# Shaping a minibinder for a DUF1844 domain-containing protein

The binder covers a mostly helical surface of its target, a DUF1844 domain-containing protein. Leucines and other nonpolar residues dominate this surface, with a few charged side chains and prolines among them. The binder has 64 residues and forms two helices joined by a loop.

Target sequence: MAEVPPGGTLAAHVLLDAVVSQSPEAPMADNIAVLELALQRLTPDSGLPDDEIPDPGDTVAAAIVCLSWLAARLAAKSGTSLEEIVGDLREFVDSL

Starting binder sequence: MSKSKRSKERKKIAAQAILFSIFLLQVLLALLADEPKAKERGKNLAKNLQIVADNYEKKIDKED

This is the structural model for those sequences.
């Protein structure tokens, strides 16, 4: 598995926290605040030292690692191929 | 162009990477959960992400 740089580890946790905190039962303003917090945590507005703030590449790499893990898990649990899962995702994205 | 314009553009690219990453992860998790309203949930998230992105870009454009 590809190695995640230190900034990517922070990005992965912040992205996952944001996703888990989204709730269809919550008011829109609360869900927006969760997204704004994620953005704050991964930018200089966080107050972290600049060398601890992930670059965009680190963020994308962390997201790709998380997506790959989730897609492989879904394929294994559903007894389908990764290619079928990706196809379903493409159709869902196209429907939005 | 100017260093200030390039710095603002880099901040916007970073924000876009963050917000699109959240979108993709949420979509996959909704599919994993076999959520009956996954499409509606995805549309609502996309709308909220656009609001957050627009607000952030306006904030960055106001920086000196």
């Amino acid at each position: 598995m590809a190695e995640v740089p230190p900034g990517g580890t922070l990005a992965a946790h912040v992205l996952l926290d944001a996703v888990v905190s989204q709730s269809p039962e919550a008011p829109m303003a609360d869900n927006i605040a969760v997204l704004e917090l994620a953005l704050q945590r991964l930018t200089p507005d966080s107050g972290l030292p600049d060398d601890e703030i992930p670059d965009p590449g680190d963020t994308v790499a962390a997201a790709i690692v998380c997506l790959s893990w989730l897609a492989a898990r879904l394929a294994a649990k559903s007894g389908t191929s990764l290619e079928e899962i990706v196809g379903d995702l493409r159709e869902f994205v196209d429907s939005l | 162009m100017s260093k200030s314009k390039r710095s603002k553009e880099r901040k916007k690219i970073a924000a876009q990477a963050i917000l699109f990453s959240i979108f993709l992860l949420q979509v996959l998790l909704a599919l994993l959960a076999d959520e009956p309203k996954a499409k509606e949930r995805g549309k609502n998230l996309a709308k909220n992400l656009q609001i957050v992105a627009d607000n952030y870009e306006k904030k960055i454009d106001k920086e000196d």

Every structure and outcome here comes from computation, with no affinity measured in an experiment. Each round makes substitutions in the working design, the best one so far, and is judged against it. Residues belong to the binder unless identified as the target's.

## Round 1: L28→K and L31→K

In helix 1, L28 rests against target L67, L70 and A71, while L31 has no steady partner. What happens when both become lysine?

The variant is expected to be a weaker binder, so the starting design stays. K28 meets the same residues, and K31 only grazes target L74 and D88. Placing a charge in the nonpolar patch around position 28 is the likely cost, though neither substitution is tested alone.

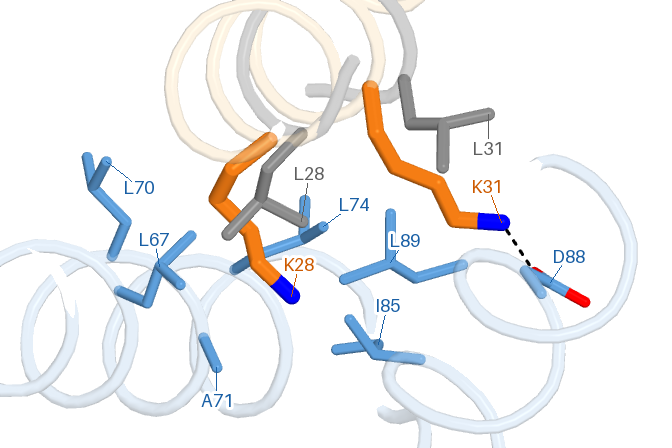
L28→K and L31→K near target L67, L70, A71 and D88, with old side chains gray, new ones orange and target residues blue. Each close-up shows one of several predicted models, with close polar atoms joined by dashes; only those that persist from model to model count as bonds in the text.

## Round 2: I18→R and I22→Q

Also in helix 1, I18 touches target L39 and L42, and I22 touches target L15, A18 and L35. How do arginine and glutamine fare here?

A much weaker binder is expected, and the pair is dropped. The variant cannot be placed reliably on the target, so its contacts are unknown. Burying charged and polar groups among leucines probably costs them their water without offering replacement hydrogen bonds.

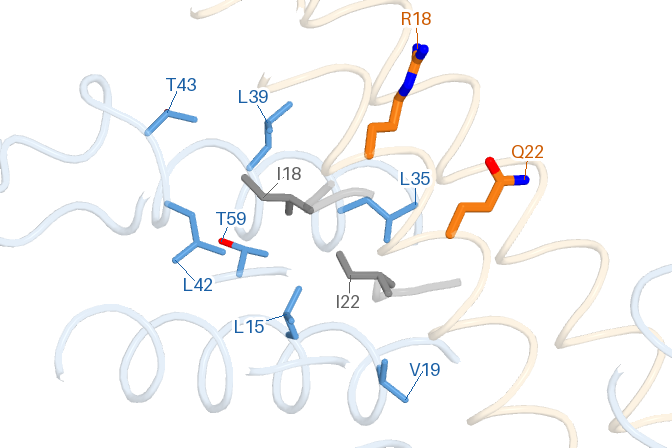
I18→R and I22→Q, laid onto the earlier design's pose, near target L15, L35, L39 and L42.

## Round 3: K39→S and K43→M

In helix 2, K39 lies against target F92 and K43 against target L96. What follows from switching to serine and methionine?

Predicted binding is about the same, and the working design keeps its lysines. Neither new residue holds a steady contact. Elsewhere, D34 gains a salt bridge to target K77, and V27 loses target L89. The lysine contacts may matter little, or the gain may offset the losses.

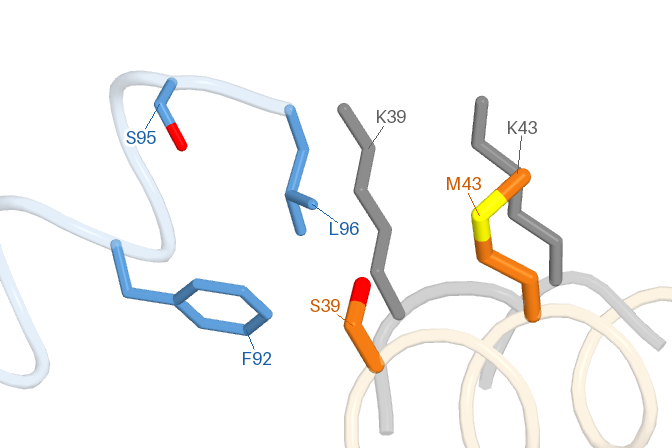
K39→S and K43→M beside target F92, S95 and L96.

## Round 4: V27→A, K39→P and L49→V

V27 in helix 1 contacts target L89 and F92. In helix 2, K39 meets target F92 and L49 meets target L35. What do two smaller side chains and a proline do?

The variant is expected to bind about as well and is not adopted. A27 and P39 still touch target F92, but A27 misses target L89, and V49 hardly reaches target L35. These positions appear to tolerate some trimming.

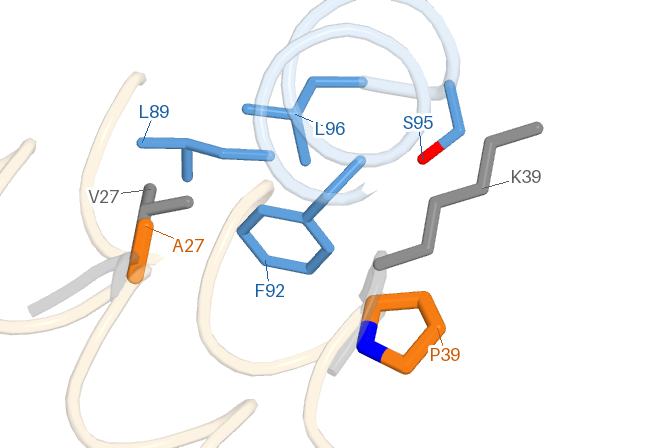
V27→A and K39→P near target L89, F92 and L96.

## Round 5: I22→Y and L25→V

Midway along helix 1, I22 sits against target L15, A18 and L35, and L25 against target L15, C66 and L67. What if the first grows and the second shrinks?

This design is expected to be a far weaker binder and is discarded. No dependable bound arrangement emerges. Tyrosine may crowd a space suited to isoleucine, while valine may leave a gap and favors helices less than leucine does.

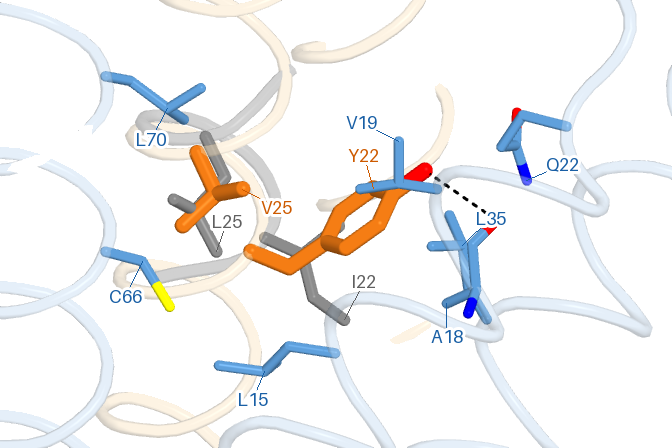
I22→Y and L25→V among target L15, A18, L35 and C66.

## Round 6: A14→Q, R41→H and N55→R

A14 in helix 1 touches target P56. In helix 2, R41 touches target P24 and hydrogen-bonds to the backbone of target Q22, while N55 brushes target E36. How do these three substitutions play out?

Together they give what is expected to be a stronger binder, which becomes the working design. Q14 hydrogen-bonds to the backbone of target L42 and P54, R55 forms a salt bridge with target E36, and A17 reaches target P56. H41 stays on target P24 without the old hydrogen bond. The new polar links plausibly outweigh that loss, although their separate shares are unknown.

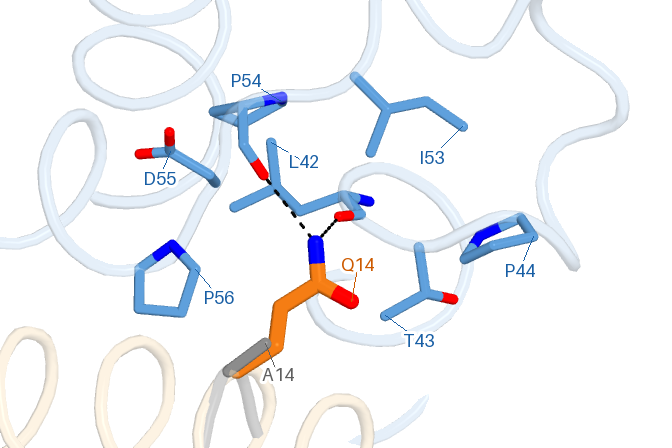
A14→Q beside target L42, P54 and P56.

## Round 7: I18→L and R55→K

I18 rests on target L39 and L42, and R55 pairs with target E36. What comes of replacing each with a close chemical relative?

The prediction is a weaker binder, so neither is kept. L18 adds target L15 and A38 to its contacts, and K55 preserves the salt bridge. Other contacts come and go, including the loss of A17's with target P56. Leucine's different branching may shift the helix, but the contacts do not clearly explain the decline.

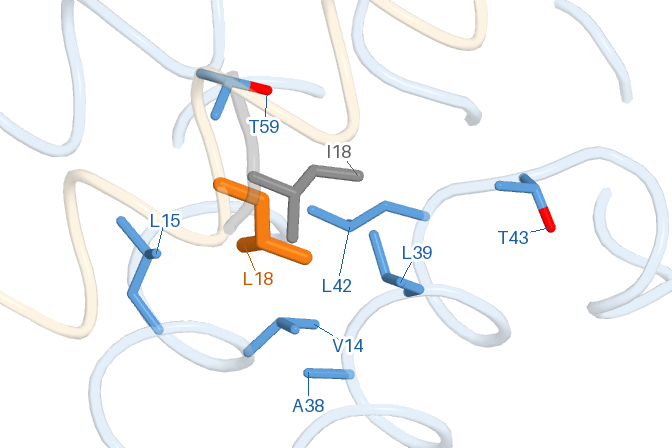
I18→L among target L15, A38, L39 and L42.

## Round 8: H41→Y and Y56→F

Along helix 2, H41 leans on target P24 and Y56 on target L39. How does exchanging these rings affect the design?

It is expected to be a weaker binder, and the working design stands. Y41 and F56 retain the same partners, so the contacts leave this result unexplained.

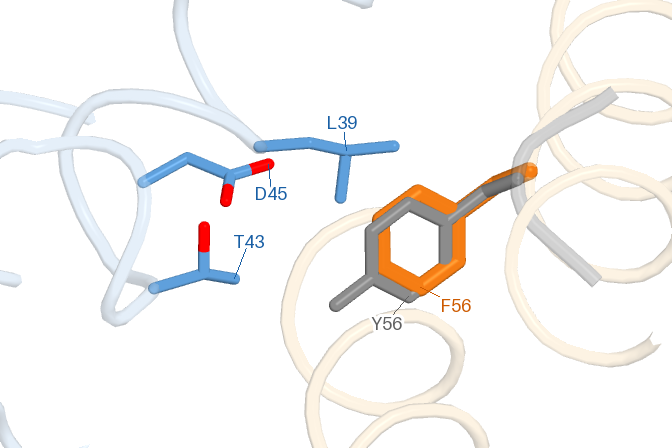
Y56→F near target L39, T43 and D45.

## Round 9: I18→L, E35→M and R55→Y

I18 contacts target L39 and L42, E35 in the loop skims target P24, and R55 bridges to target E36. What do leucine, methionine and tyrosine bring?

The variant, expected to be a much weaker binder, is set aside. L18 spreads onto target L15, A38 and T59, while M35 and Y55 find no lasting partners. Both variants containing L18 fall behind, hinting at an awkward fit despite its wider reach. Losing contact with target E36 may add to the cost.

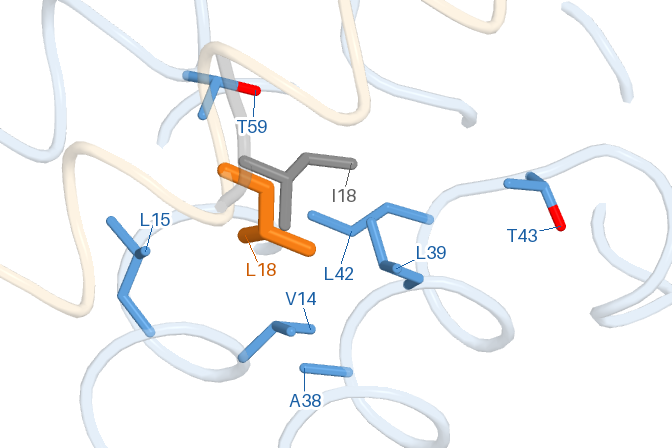
I18→L with target L15, A38, L39, L42 and T59.

## Round 10: L28→F, L31→A and R55→W

L28 lies on target L67, L70 and A71, L31 now touches target L89, and R55 pairs with target E36. Where do two aromatic rings and an alanine leave the design?

Expected binding is essentially unchanged, and the substitutions are not carried forward. F28 additionally reaches target I85 and L89, A31 touches target F92, and W55 rests against target E36 without a salt bridge. Position 28 seems to have room for a larger nonpolar group, whose packing may balance the lost charge pair.

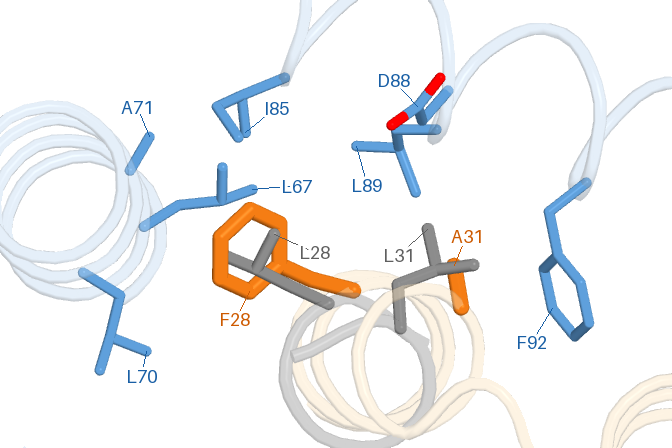
L28→F and L31→A near target L67, I85, L89 and F92.

## Round 11: Q26→S and L31→E

In helix 1, Q26 contacts target V19 and L31 contacts target L89. What is the effect of serine and glutamate?

The result is expected to be a stronger binder and takes over as the working design. S26 scarcely meets target V19, and E31 lies against target L74. F20, F23 and L24 gain target V93, F92 and L89, respectively, while contacts with target P56 and L96 thin out. Helix 1 may settle more favorably against the target's last helix, though neither substitution can be credited alone.

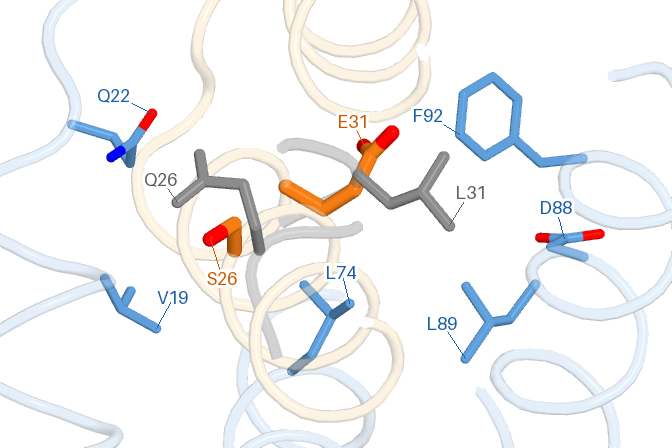
Q26→S and L31→E near target V19, L74, D88 and L89.

## Round 12: F23→K and L28→Q

On helix 1, F23 covers target F92 and L96, and L28 nestles among target L67, L70, A71 and L89. How do lysine and glutamine compare?

They are expected to make a far weaker binder and are rejected. K23 loses target F92, while Q28 and L24 both lose target L89. As in round 1, a polar residue at position 28 still reaches the patch but probably pays heavily for burial. Removing the aromatic ring may also hurt.

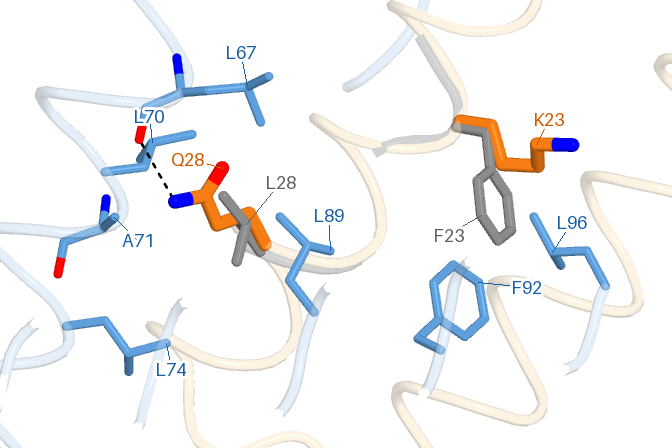
F23→K and L28→Q beside target L67, L70, L89, F92 and L96.

## Round 13: F23→W and L32→V

F23 touches target F92 and L96. Near the end of helix 1, L32 contacts target R73, L74 and K77, with a backbone hydrogen bond to the last. What changes with tryptophan and valine?

A weaker binder is predicted, so F23 and L32 remain. W23 keeps only target L96, and V32 keeps only target L74, without the hydrogen bond. Valine's shorter reach and tryptophan's bulk could each contribute.

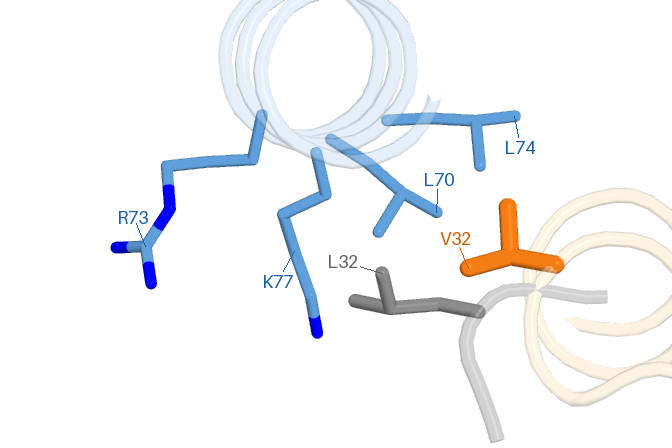
L32→V near target L70, R73, L74 and K77.

## Round 14: N48→F and I60→N

In helix 2, N48 sits against target I32, and I60 lightly touches target D45. What happens when the first turns nonpolar and the second polar?

This pair is expected to yield a weaker binder and is left behind. F48 extends to target M28 and N31 as well as I32, while N60 has no stable contact. The contacts offer no clear cause.

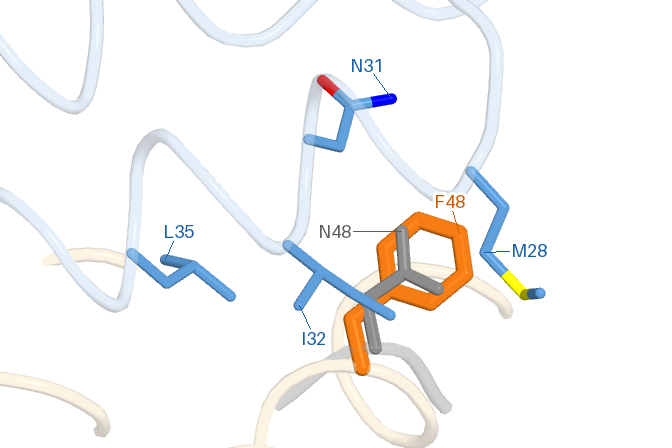
N48→F beside target M28, N31, I32 and L35.

## Round 15: I18→V, I22→F and L24→I

Along helix 1, I18 meets target L39 and L42, I22 meets target L15, A18 and L35, and L24 meets target L67 and L89. How does reshaping all three turn out?

The design is expected to be a much weaker binder and is not retained. V18 keeps its partners and F22 adds target A38, but I24 loses target L89. F20, F23 and L25 also shed contacts. A ring at position 22 may wedge the helix out of place, consistent with round 5, although I24 could share the blame.

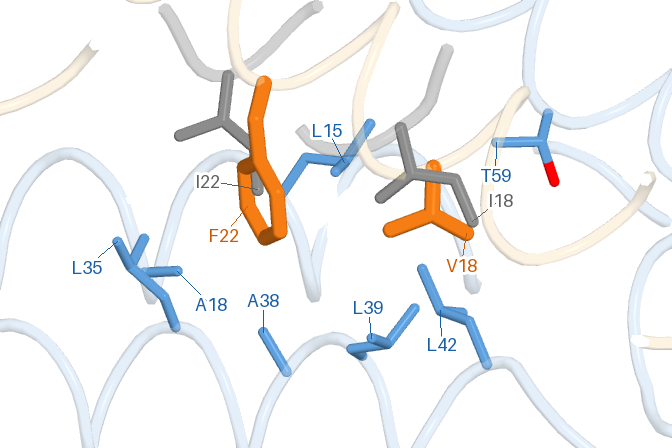
I18→V and I22→F among target L15, A18, L35, A38 and L39.

## Round 16: L45→T and V52→N

On helix 2, L45 contacts target Q22 and L35, and V52 contacts target I32, L35 and E36. What do threonine and asparagine do here?

Expected binding is far weaker, and the working design is unchanged. T45 only brushes target Q22. N52 touches target L35 and hydrogen-bonds to the backbone of target I32. That bond probably cannot repay the lost nonpolar packing, and both new residues are relatively poor helix formers.

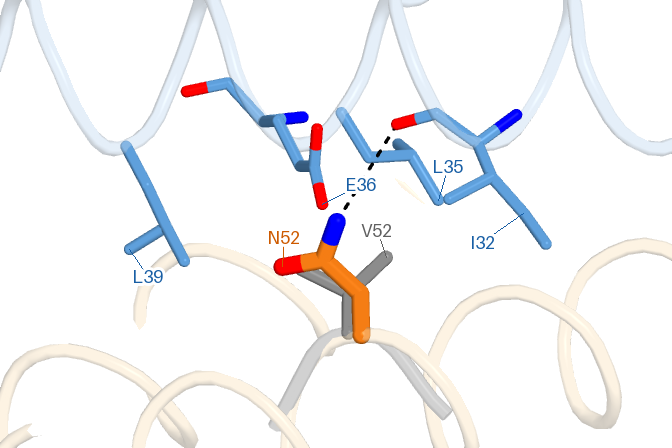
V52→N near target I32, L35, E36 and L39.

## Round 17: I18→V and N44→Q

I18 rests against target L39 and L42, while N44 in helix 2 has no regular partner. What results from shortening one and lengthening the other by a carbon?

The variant is expected to be a stronger binder, and both substitutions are kept. V18 holds the same leucines, and Q44 remains without a steady contact. Q14 gains a hydrogen bond to target T59, which A17 also touches, and I13 regains target P56, though F20 loses target V93. Valine may let helix 1 sit closer, and glutamine may stabilize helix 2. The result also suggests that V18 was not the main problem in round 15.

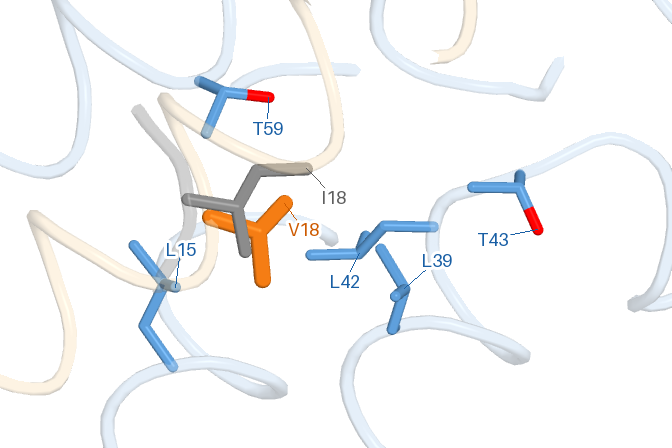
I18→V beside target L39, L42 and T59.

## The final design

The best design comes from round 17 and carries A14→Q, I18→V, Q26→S, L31→E, R41→H, N44→Q and N55→R. It is expected to be a much stronger binder than the starting design.

Final binder sequence: MSKSKRSKERKKIQAQAVLFSIFLLSVLLAELADEPKAKEHGKQLAKNLQIVADRYEKKIDKED

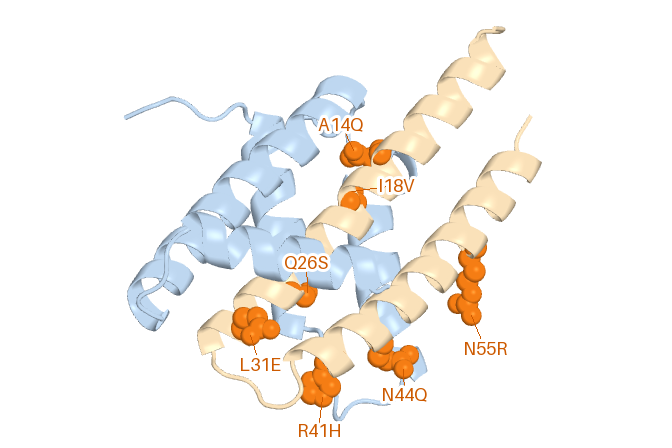
The whole final complex, with the target pale blue, the binder pale orange and side chains that differ from the start as orange spheres.

## What this target wants from a binder

The predictions favor a closely fitted nonpolar core, although grouped substitutions make each position's preference an inference. On helix 1, that means valine or isoleucine at 18, isoleucine at 22, phenylalanine at 23, and leucines at 24, 25, 28 and 32, with room for phenylalanine at 28. On helix 2, L45 and V52 cover the area around target L35.

Around this core, the favored design adds polar links: Q14 to the backbone of target L42 and P54, and R55 to target E36. Positions 27, 39, 43 and 49 appear more forgiving, and 31 accepts glutamate.

The predictions argue against charged or polar residues in the core, aromatic rings at 22, leucine at 18, and shorter side chains at 25, 32 or 45. They favor side chains matched in shape and chemistry over those that simply touch more of the target.